# Side-chain replacements in a minibinder against 2-C-methyl-D-erythritol 2,4-cyclodiphosphate synthase

The binder covers a largely hydrophobic β-sheet face, along with a neighbouring loop and short helix, on 2-C-methyl-D-erythritol 2,4-cyclodiphosphate synthase from unclassified Gammaproteobacteria. All structures and binding effects described here are computed, not measured.

Target sequence: MRVGFGFDTHELEKGTSIRLGGIDIPSDYSIIAHSDGDIVFHACADAIYGALAIGDIGEHFPDTKKSNENIDSAIILNHAIEKTESMGFCVNNIDITIILESPKISKYKKEIVINLSQILKTDVKNVSLKASTSEKLGFIGKNLGLTCYSIVSLLMKNS

Starting binder, 64 residues with two helices: NAIIRMLARMIAQQAQKVDRAEDAWMYTGPGSREGKRAHRDFMRAIRRLKAILREFNRETDKAQ

This is the structural model for those sequences.
Amino acid sequence: MRVGFGFDTHELEKGTSIRLGGIDIPSDYSIIAHSDGDIVFHACADAIYGALAIGDIGEHFPDTKKSNENIDSAIILNHAIEKTESMGFCVNNIDITIILESPKISKYKKEIVINLSQILKTDVKNVSLKASTSEKLGFIGKNLGLTCYSIVSLLMKNS
Amino acid sequence: NAIIRMLARMIAQQAQKVDRAEDAWMYTGPGSREGKRAHRDFMRAIRRLKAILREFNRETDKAQ
Repeated sequence: MRVGFGFDTHELEKGTSIRLGGIDIPSDYSIIAHSDGDIVFHACADAIYGALAIGDIGEHFPDTKKSNENIDSAIILNHAIEKTESMGFCVNNIDITIILESPKISKYKKEIVINLSQILKTDVKNVSLKASTSEKLGFIGKNLGLTCYSIVSLLMKNS
Repeated sequence: NAIIRMLARMIAQQAQKVDRAEDAWMYTGPGSREGKRAHRDFMRAIRRLKAILREFNRETDKAQ
């Protein structure tokens, strides 16, 4: 068994939507990023790279490479899963925490979890998504940024 | 395995430090000197957690 931890944070600007876990959610803010800004996919991929001990997102998708501008973050997460499979592992479970003041994401959680379970090639019961606010305090509470954490466990397929 | 159990306790302890460092960072103003220090402390706590997880994974690989 291997365990990985992933973390991503980004600033917010005025906008019309935020992409989280592959799902576009209406918002007064958008994520400032070189990619599509999907911090859920980023945190999950970072956790998987960590569990596999193969570096981080920046090593696999450097910001300085022009083909990575506005990259679909699903490509990043699919790459992490491809590496998981090639090394003889599968996703056992994943726990994901999003911290943002707005928008409210509760009605999108099921759709996000289903989408993640398909990409991660695991049962929806193995994917946990939690959201909280900073109670209007600090950087996140003032809608200046958001953050995502993920912890993943991987099992060997042929153990 | 005593080493794996020790590392599991270290993960739990370090996760609490990450949580406290996050709280400290989240209560600061953007761009403040205090906020920049809190962010560095938070990132350091995350790096230490990742290092302990790497040791845990090495030990669980040996126990196969």

Each variant is made from, and compared with, the incumbent: the best design so far.

## G29F

Q: Gly29, in the loop between the binder's helices, has no steady target contact. What does phenylalanine do here?

A: Predicted binding is about the same, so Gly29 stays. The ring rests against target Lys142, a lone contact that apparently adds little in this design.

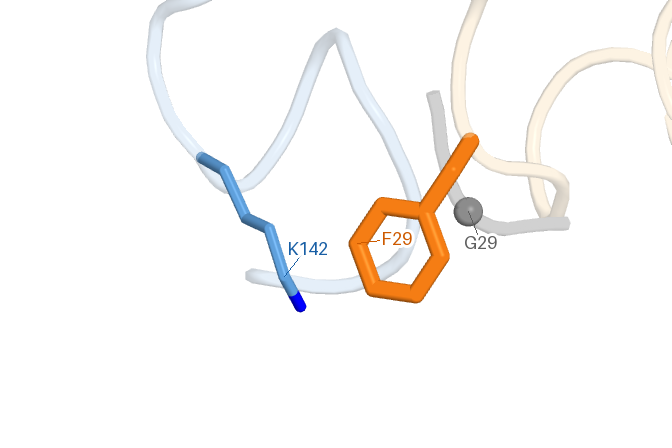
G29F beside target Lys142, with the old side chain gray, the new one orange and the target blue. Throughout, dashed lines are the polar contacts of just the one model drawn; the description keeps to bonds found in a majority of the models.

## L53M

Q: Leu53, in the binder's second helix, lies against target Val3 and Phe5. How does methionine compare?

A: The variant ranks better and becomes the incumbent. Met53 keeps both partners and adds target Gly4 and Ile151, probably because its longer, flexible chain fits the sheet more closely. The gain comes although binder Met43 loses target Phe7 and binder Lys50 loses its salt bridge to target Asp46.

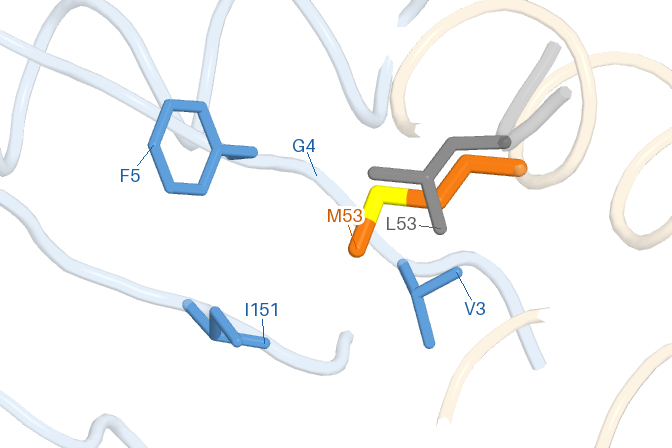
L53M with target Val3, Gly4, Phe5 and Ile151.

## D61W

Q: Asp61, late in the binder's second helix, forms a salt bridge with target Arg2. What follows its replacement by tryptophan?

A: Predicted affinity falls, and Asp61 is retained. Trp61 only grazes target Met156, and binder Trp25 loses contact with target Phe7. The ring seems a poor trade for the charge pair.

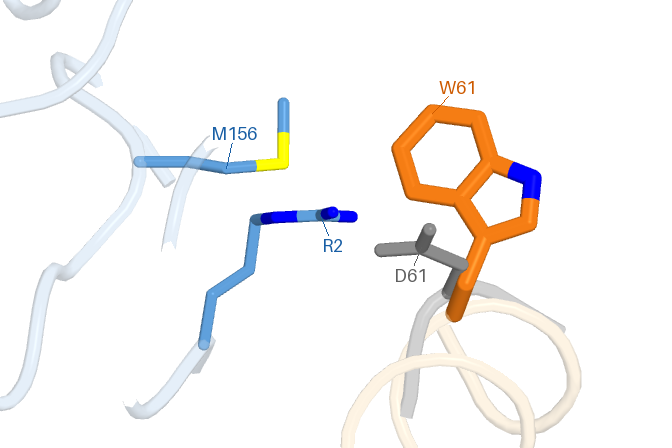
D61W with target Arg2 and Met156.

## Y27H and N57W

Q: Binder Tyr27, in the first helix, touches target Leu137. Binder Asn57, in the second, lies against target Arg2 and hydrogen-bonds to the backbone of target Val3. What if they become histidine and tryptophan?

A: The variant ranks far worse and is dropped. It cannot be placed reliably on the target, so its contacts are unknown and neither replacement can be blamed alone.

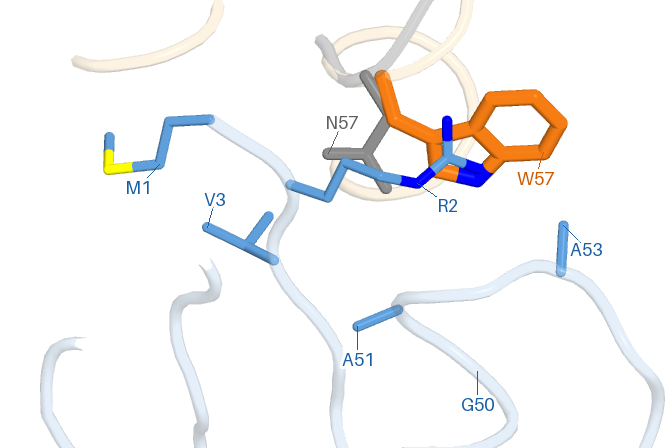
N57W with nearby target residues, including Met1, Arg2, Val3 and Ala51.

## M53N

Q: Binder Met53 covers target Val3, Gly4, Phe5 and Ile151. How does asparagine fare?

A: It underperforms in silico, so Met53 stays. No dependable bound arrangement emerges, but a short polar amide is plausibly ill suited to this hydrophobic patch.

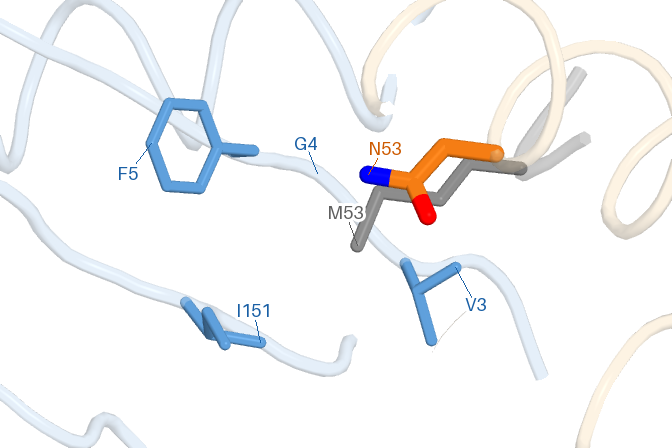
M53N with target Val3, Gly4, Phe5 and Ile151.

## M26A

Q: Met26, in the binder's first helix, contacts target Ile99, Ser134 and Ile140. What does trimming it to alanine do?

A: The modelled interaction gets stronger, and Ala26 is carried forward. Alanine touches only target Ile140, but binder Val18 and Met43 gain target Phe5 and Phe7 respectively, while binder Trp25 loses Phe7. Less bulk may let the helices settle differently against the sheet.

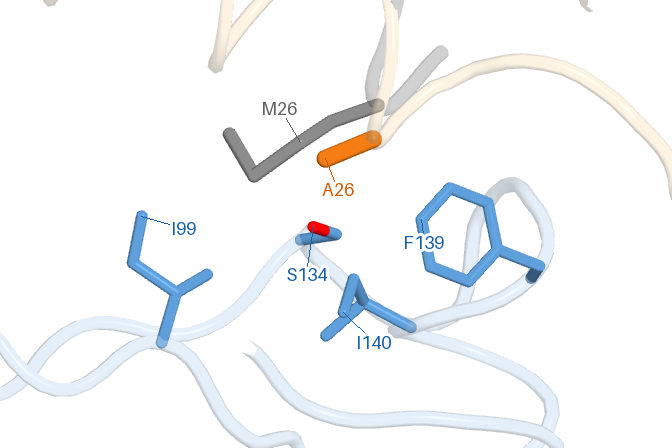
M26A with target Ile99, Ser134, Phe139 and Ile140.

## M43F

Q: Met43, in the binder's second helix, leans on target Phe7. What happens with phenylalanine in its place?

A: Predicted binding is weaker, and the incumbent stands. Phe43 meets the same target residue, so the contacts do not explain the difference.

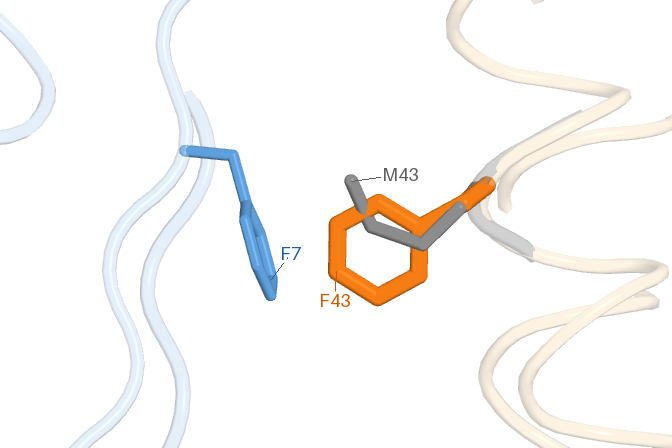
M43F beside target Phe7.

## P30F and L49D

Q: Pro30, in the binder's loop, touches target Leu144, and Leu49, in its second helix, touches target Phe5. How do phenylalanine and aspartate compare?

A: Predicted affinity falls steeply, and neither is kept. Phe30 lies against target Phe139, Asp49 hardly reaches target Phe5, and binder Ala26 loses target Ile140. A charge beside an aromatic patch could be costly, as could losing proline's rigidity, but the two effects are not separated.

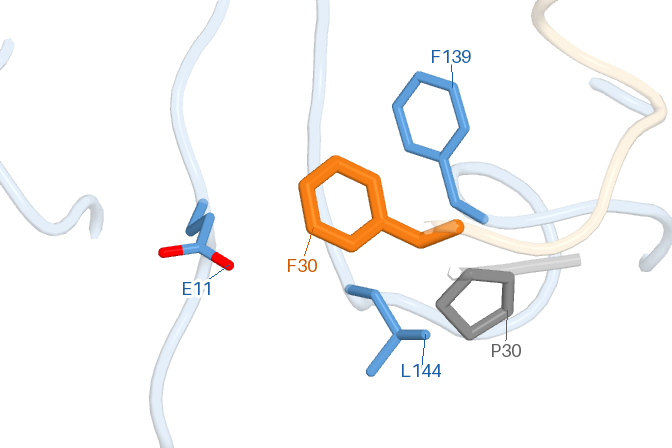
P30F with target Glu11, Phe139 and Leu144.

## E22I and Y27K

Q: In the binder's first helix, Glu22 contacts target Ile99 and Tyr149, while Tyr27 contacts target Ser134 and Leu137. What do isoleucine and lysine bring?

A: This variant ranks far better and takes over as incumbent. Ile22 sits against target Phe7 and Tyr149. Lys27 keeps the tyrosine's partners, adding a salt bridge to target Glu135 and a backbone-to-backbone hydrogen bond with target Gly138. Target Phe7 regains binder Trp25 and loses binder Met43. A nonpolar group among rings and a positive charge near an acid both look suitable, though neither can be credited alone.

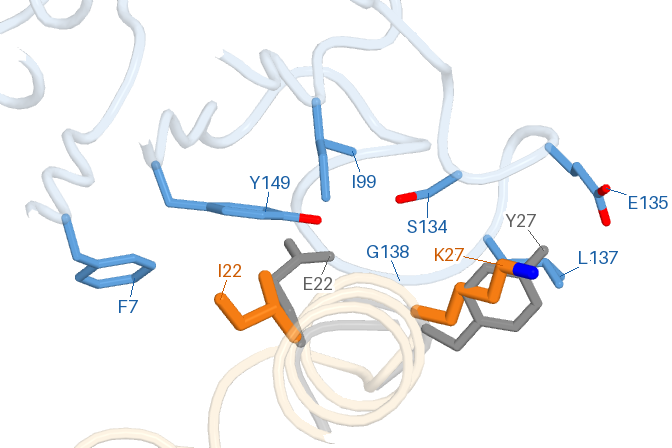
E22I and Y27K with target residues including Phe7, Glu135, Leu137 and Tyr149.

## L49Y and N57F

Q: Binder Leu49 rests on target Phe5, and binder Asn57 engages target Arg2 and the Val3 backbone. What if they become tyrosine and phenylalanine?

A: Predicted binding is much weaker, leaving the incumbent in place. The binder's position becomes uncertain. Either larger side chain might crowd the sheet, and this pair cannot show which matters.

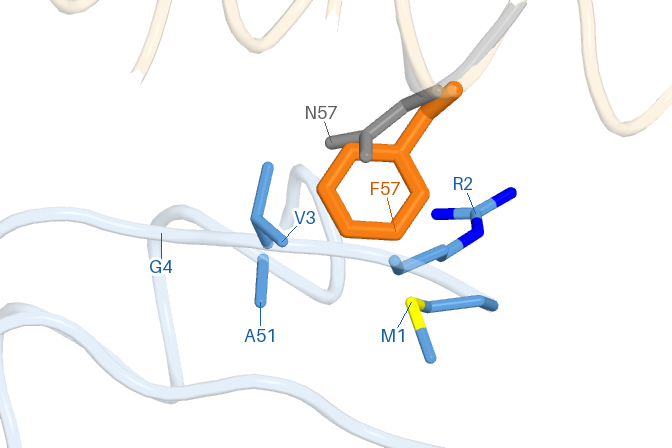
N57F, laid onto the incumbent's pose, with target Met1, Arg2, Val3, Gly4 and Ala51.

## R33P

Q: Arg33, early in the binder's second helix, has no lasting contact with the target. What is the effect of proline?

A: The ranking is essentially unchanged, so Arg33 remains. Pro33 also makes no steady contact, though binder Lys27 loses its salt bridge to target Glu135. Helices often tolerate proline near their start, which may apply here.

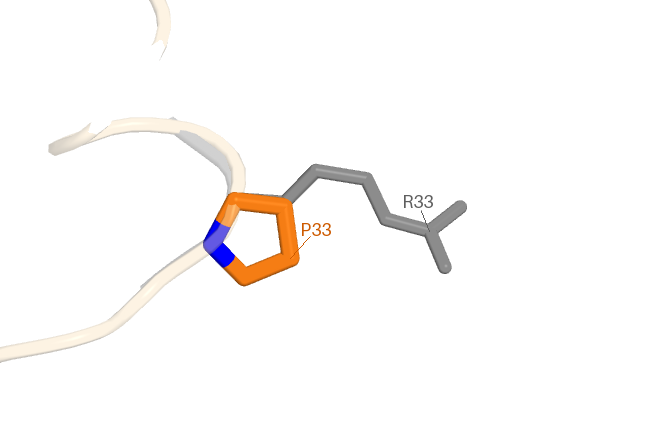
R33P, with no target residue close enough to draw.

## F56L

Q: Phe56, in the binder's second helix, covers target Met1 and Val3. How does leucine fare?

A: The modelled interaction gets weaker, and Phe56 is kept. Leu56 merely brushes both residues, although binder Thr60 gains packing against target Met1. The ring's greater reach probably matters.

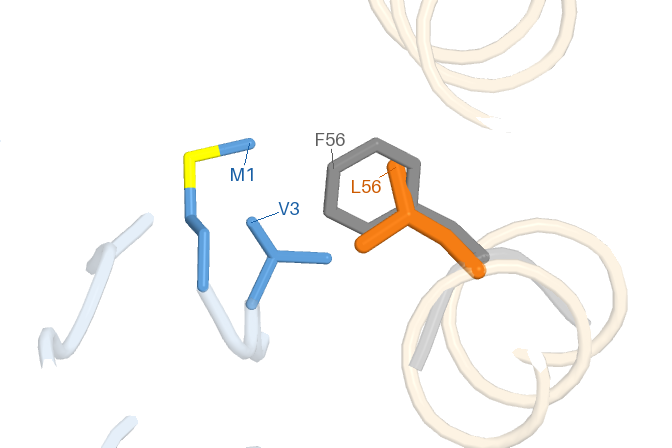
F56L with target Met1 and Val3.

## N57F

Q: Binder Asn57 touches target Arg2 and hydrogen-bonds to the target's Val3 backbone. What does phenylalanine do as the sole replacement?

A: Predicted affinity falls sharply, so Asn57 stays. The variant has no trustworthy placement on the target. A bulky ring unable to make the amide's hydrogen bond is the likely cause, and could by itself account for the result with L49Y.

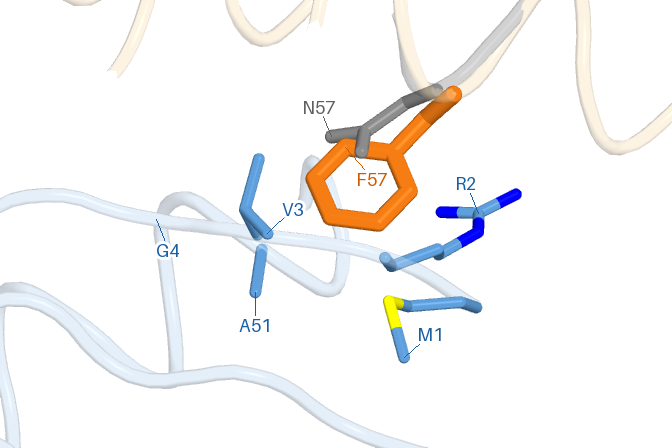
N57F alone, laid onto the incumbent's pose, with target Met1, Arg2, Val3, Gly4 and Ala51.

## G29F

Q: Binder Gly29 now lightly touches target Gly138. What does phenylalanine do in this setting?

A: It outperforms the incumbent in silico and is carried forward. Phe29 nestles against target Gly138, Phe139, Lys142 and Leu144, whereas earlier it reached only Lys142. The intervening replacements may have positioned the loop so that the ring can use this patch.

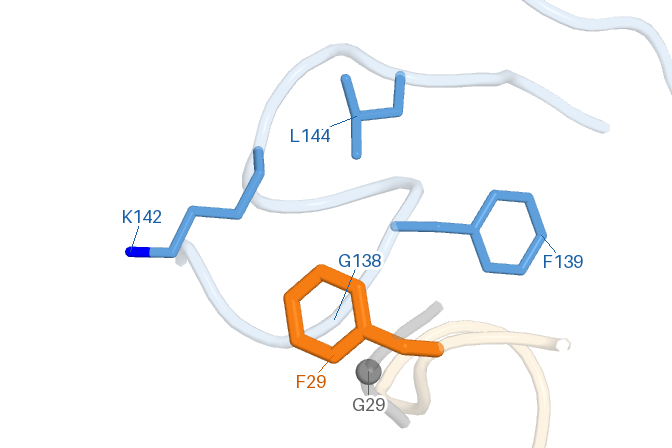
G29F with target Gly138, Phe139, Lys142 and Leu144.

## N57E and Q64V

Q: Binder Asn57 engages target Arg2 and the Val3 backbone, and the binder's last residue, Gln64, touches target Met156. How do glutamate and valine compare?

A: The pair ranks far worse and is set aside. Glu57 forms a salt bridge with target Arg2 but lacks the backbone hydrogen bond, and binder Asp61 loses its own bridge to that arginine. Val64 has no steady partner. The new charge pair may simply displace the old one, though either replacement could contribute to the loss.

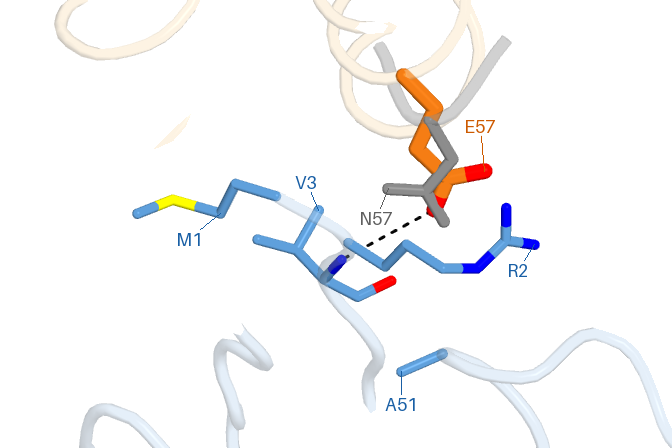
N57E with target Met1, Arg2, Val3 and Ala51.

## M53Q

Q: Binder Met53 spans target Val3, Gly4, Phe5 and Ile151. What happens with glutamine, which is similar in length?

A: Predicted binding is weaker, so methionine remains. Gln53 keeps target Val3 and Gly4 and hydrogen-bonds to the target's Phe5 backbone, but gives up packing against Phe5 and Ile151. As with asparagine, a polar amide seems a poor substitute for nonpolar contact.

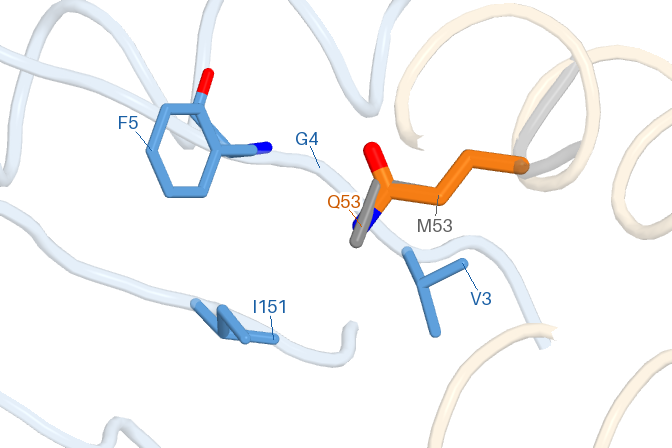
M53Q with target Val3, Gly4, Phe5 and Ile151.

## What this target wants from a binder

The best design overall carries E22I, M26A, Y27K, G29F and L53M. It ranks far better than the start, and its interface is predicted with confidence.

Final sequence: NAIIRMLARMIAQQAQKVDRAIDAWAKTFPGSREGKRAHRDFMRAIRRLKAIMREFNRETDKAQ

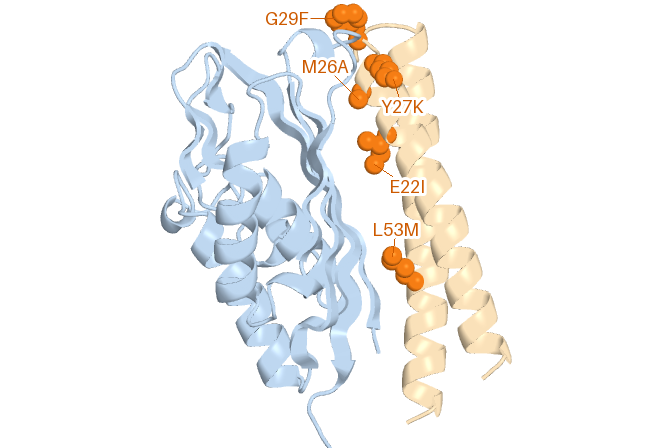
The whole final complex, with the target pale blue, the binder pale orange and side chains that differ from the start as orange spheres.

Over the target's sheet, the predictions favor nonpolar binder side chains: methionine at 53 against target Phe5 and Ile151, and phenylalanine at 56 against target Met1 and Val3. Binder Val18, Trp25, Phe42, Ile46 and Leu49 also cover target Phe5 or Phe7, though none is tested alone. Nearby, the predictions favor specific polar partners, with binder Asn57 bonding to the target's Val3 backbone and binder Asp61 pairing with target Arg2.

Toward the target's loop and short helix, they favor a small residue at binder position 26 and, with the other retained replacements present, phenylalanine at 29. Binder Ile22 and Lys27 are favored as a pair, facing the target's aromatic rings and Glu135 respectively.

The predictions argue against polar amides at binder position 53, leucine at 56, tryptophan at 61 and phenylalanine at 43. Above all they favor keeping Asn57, since every variant that replaces it ranks far worse.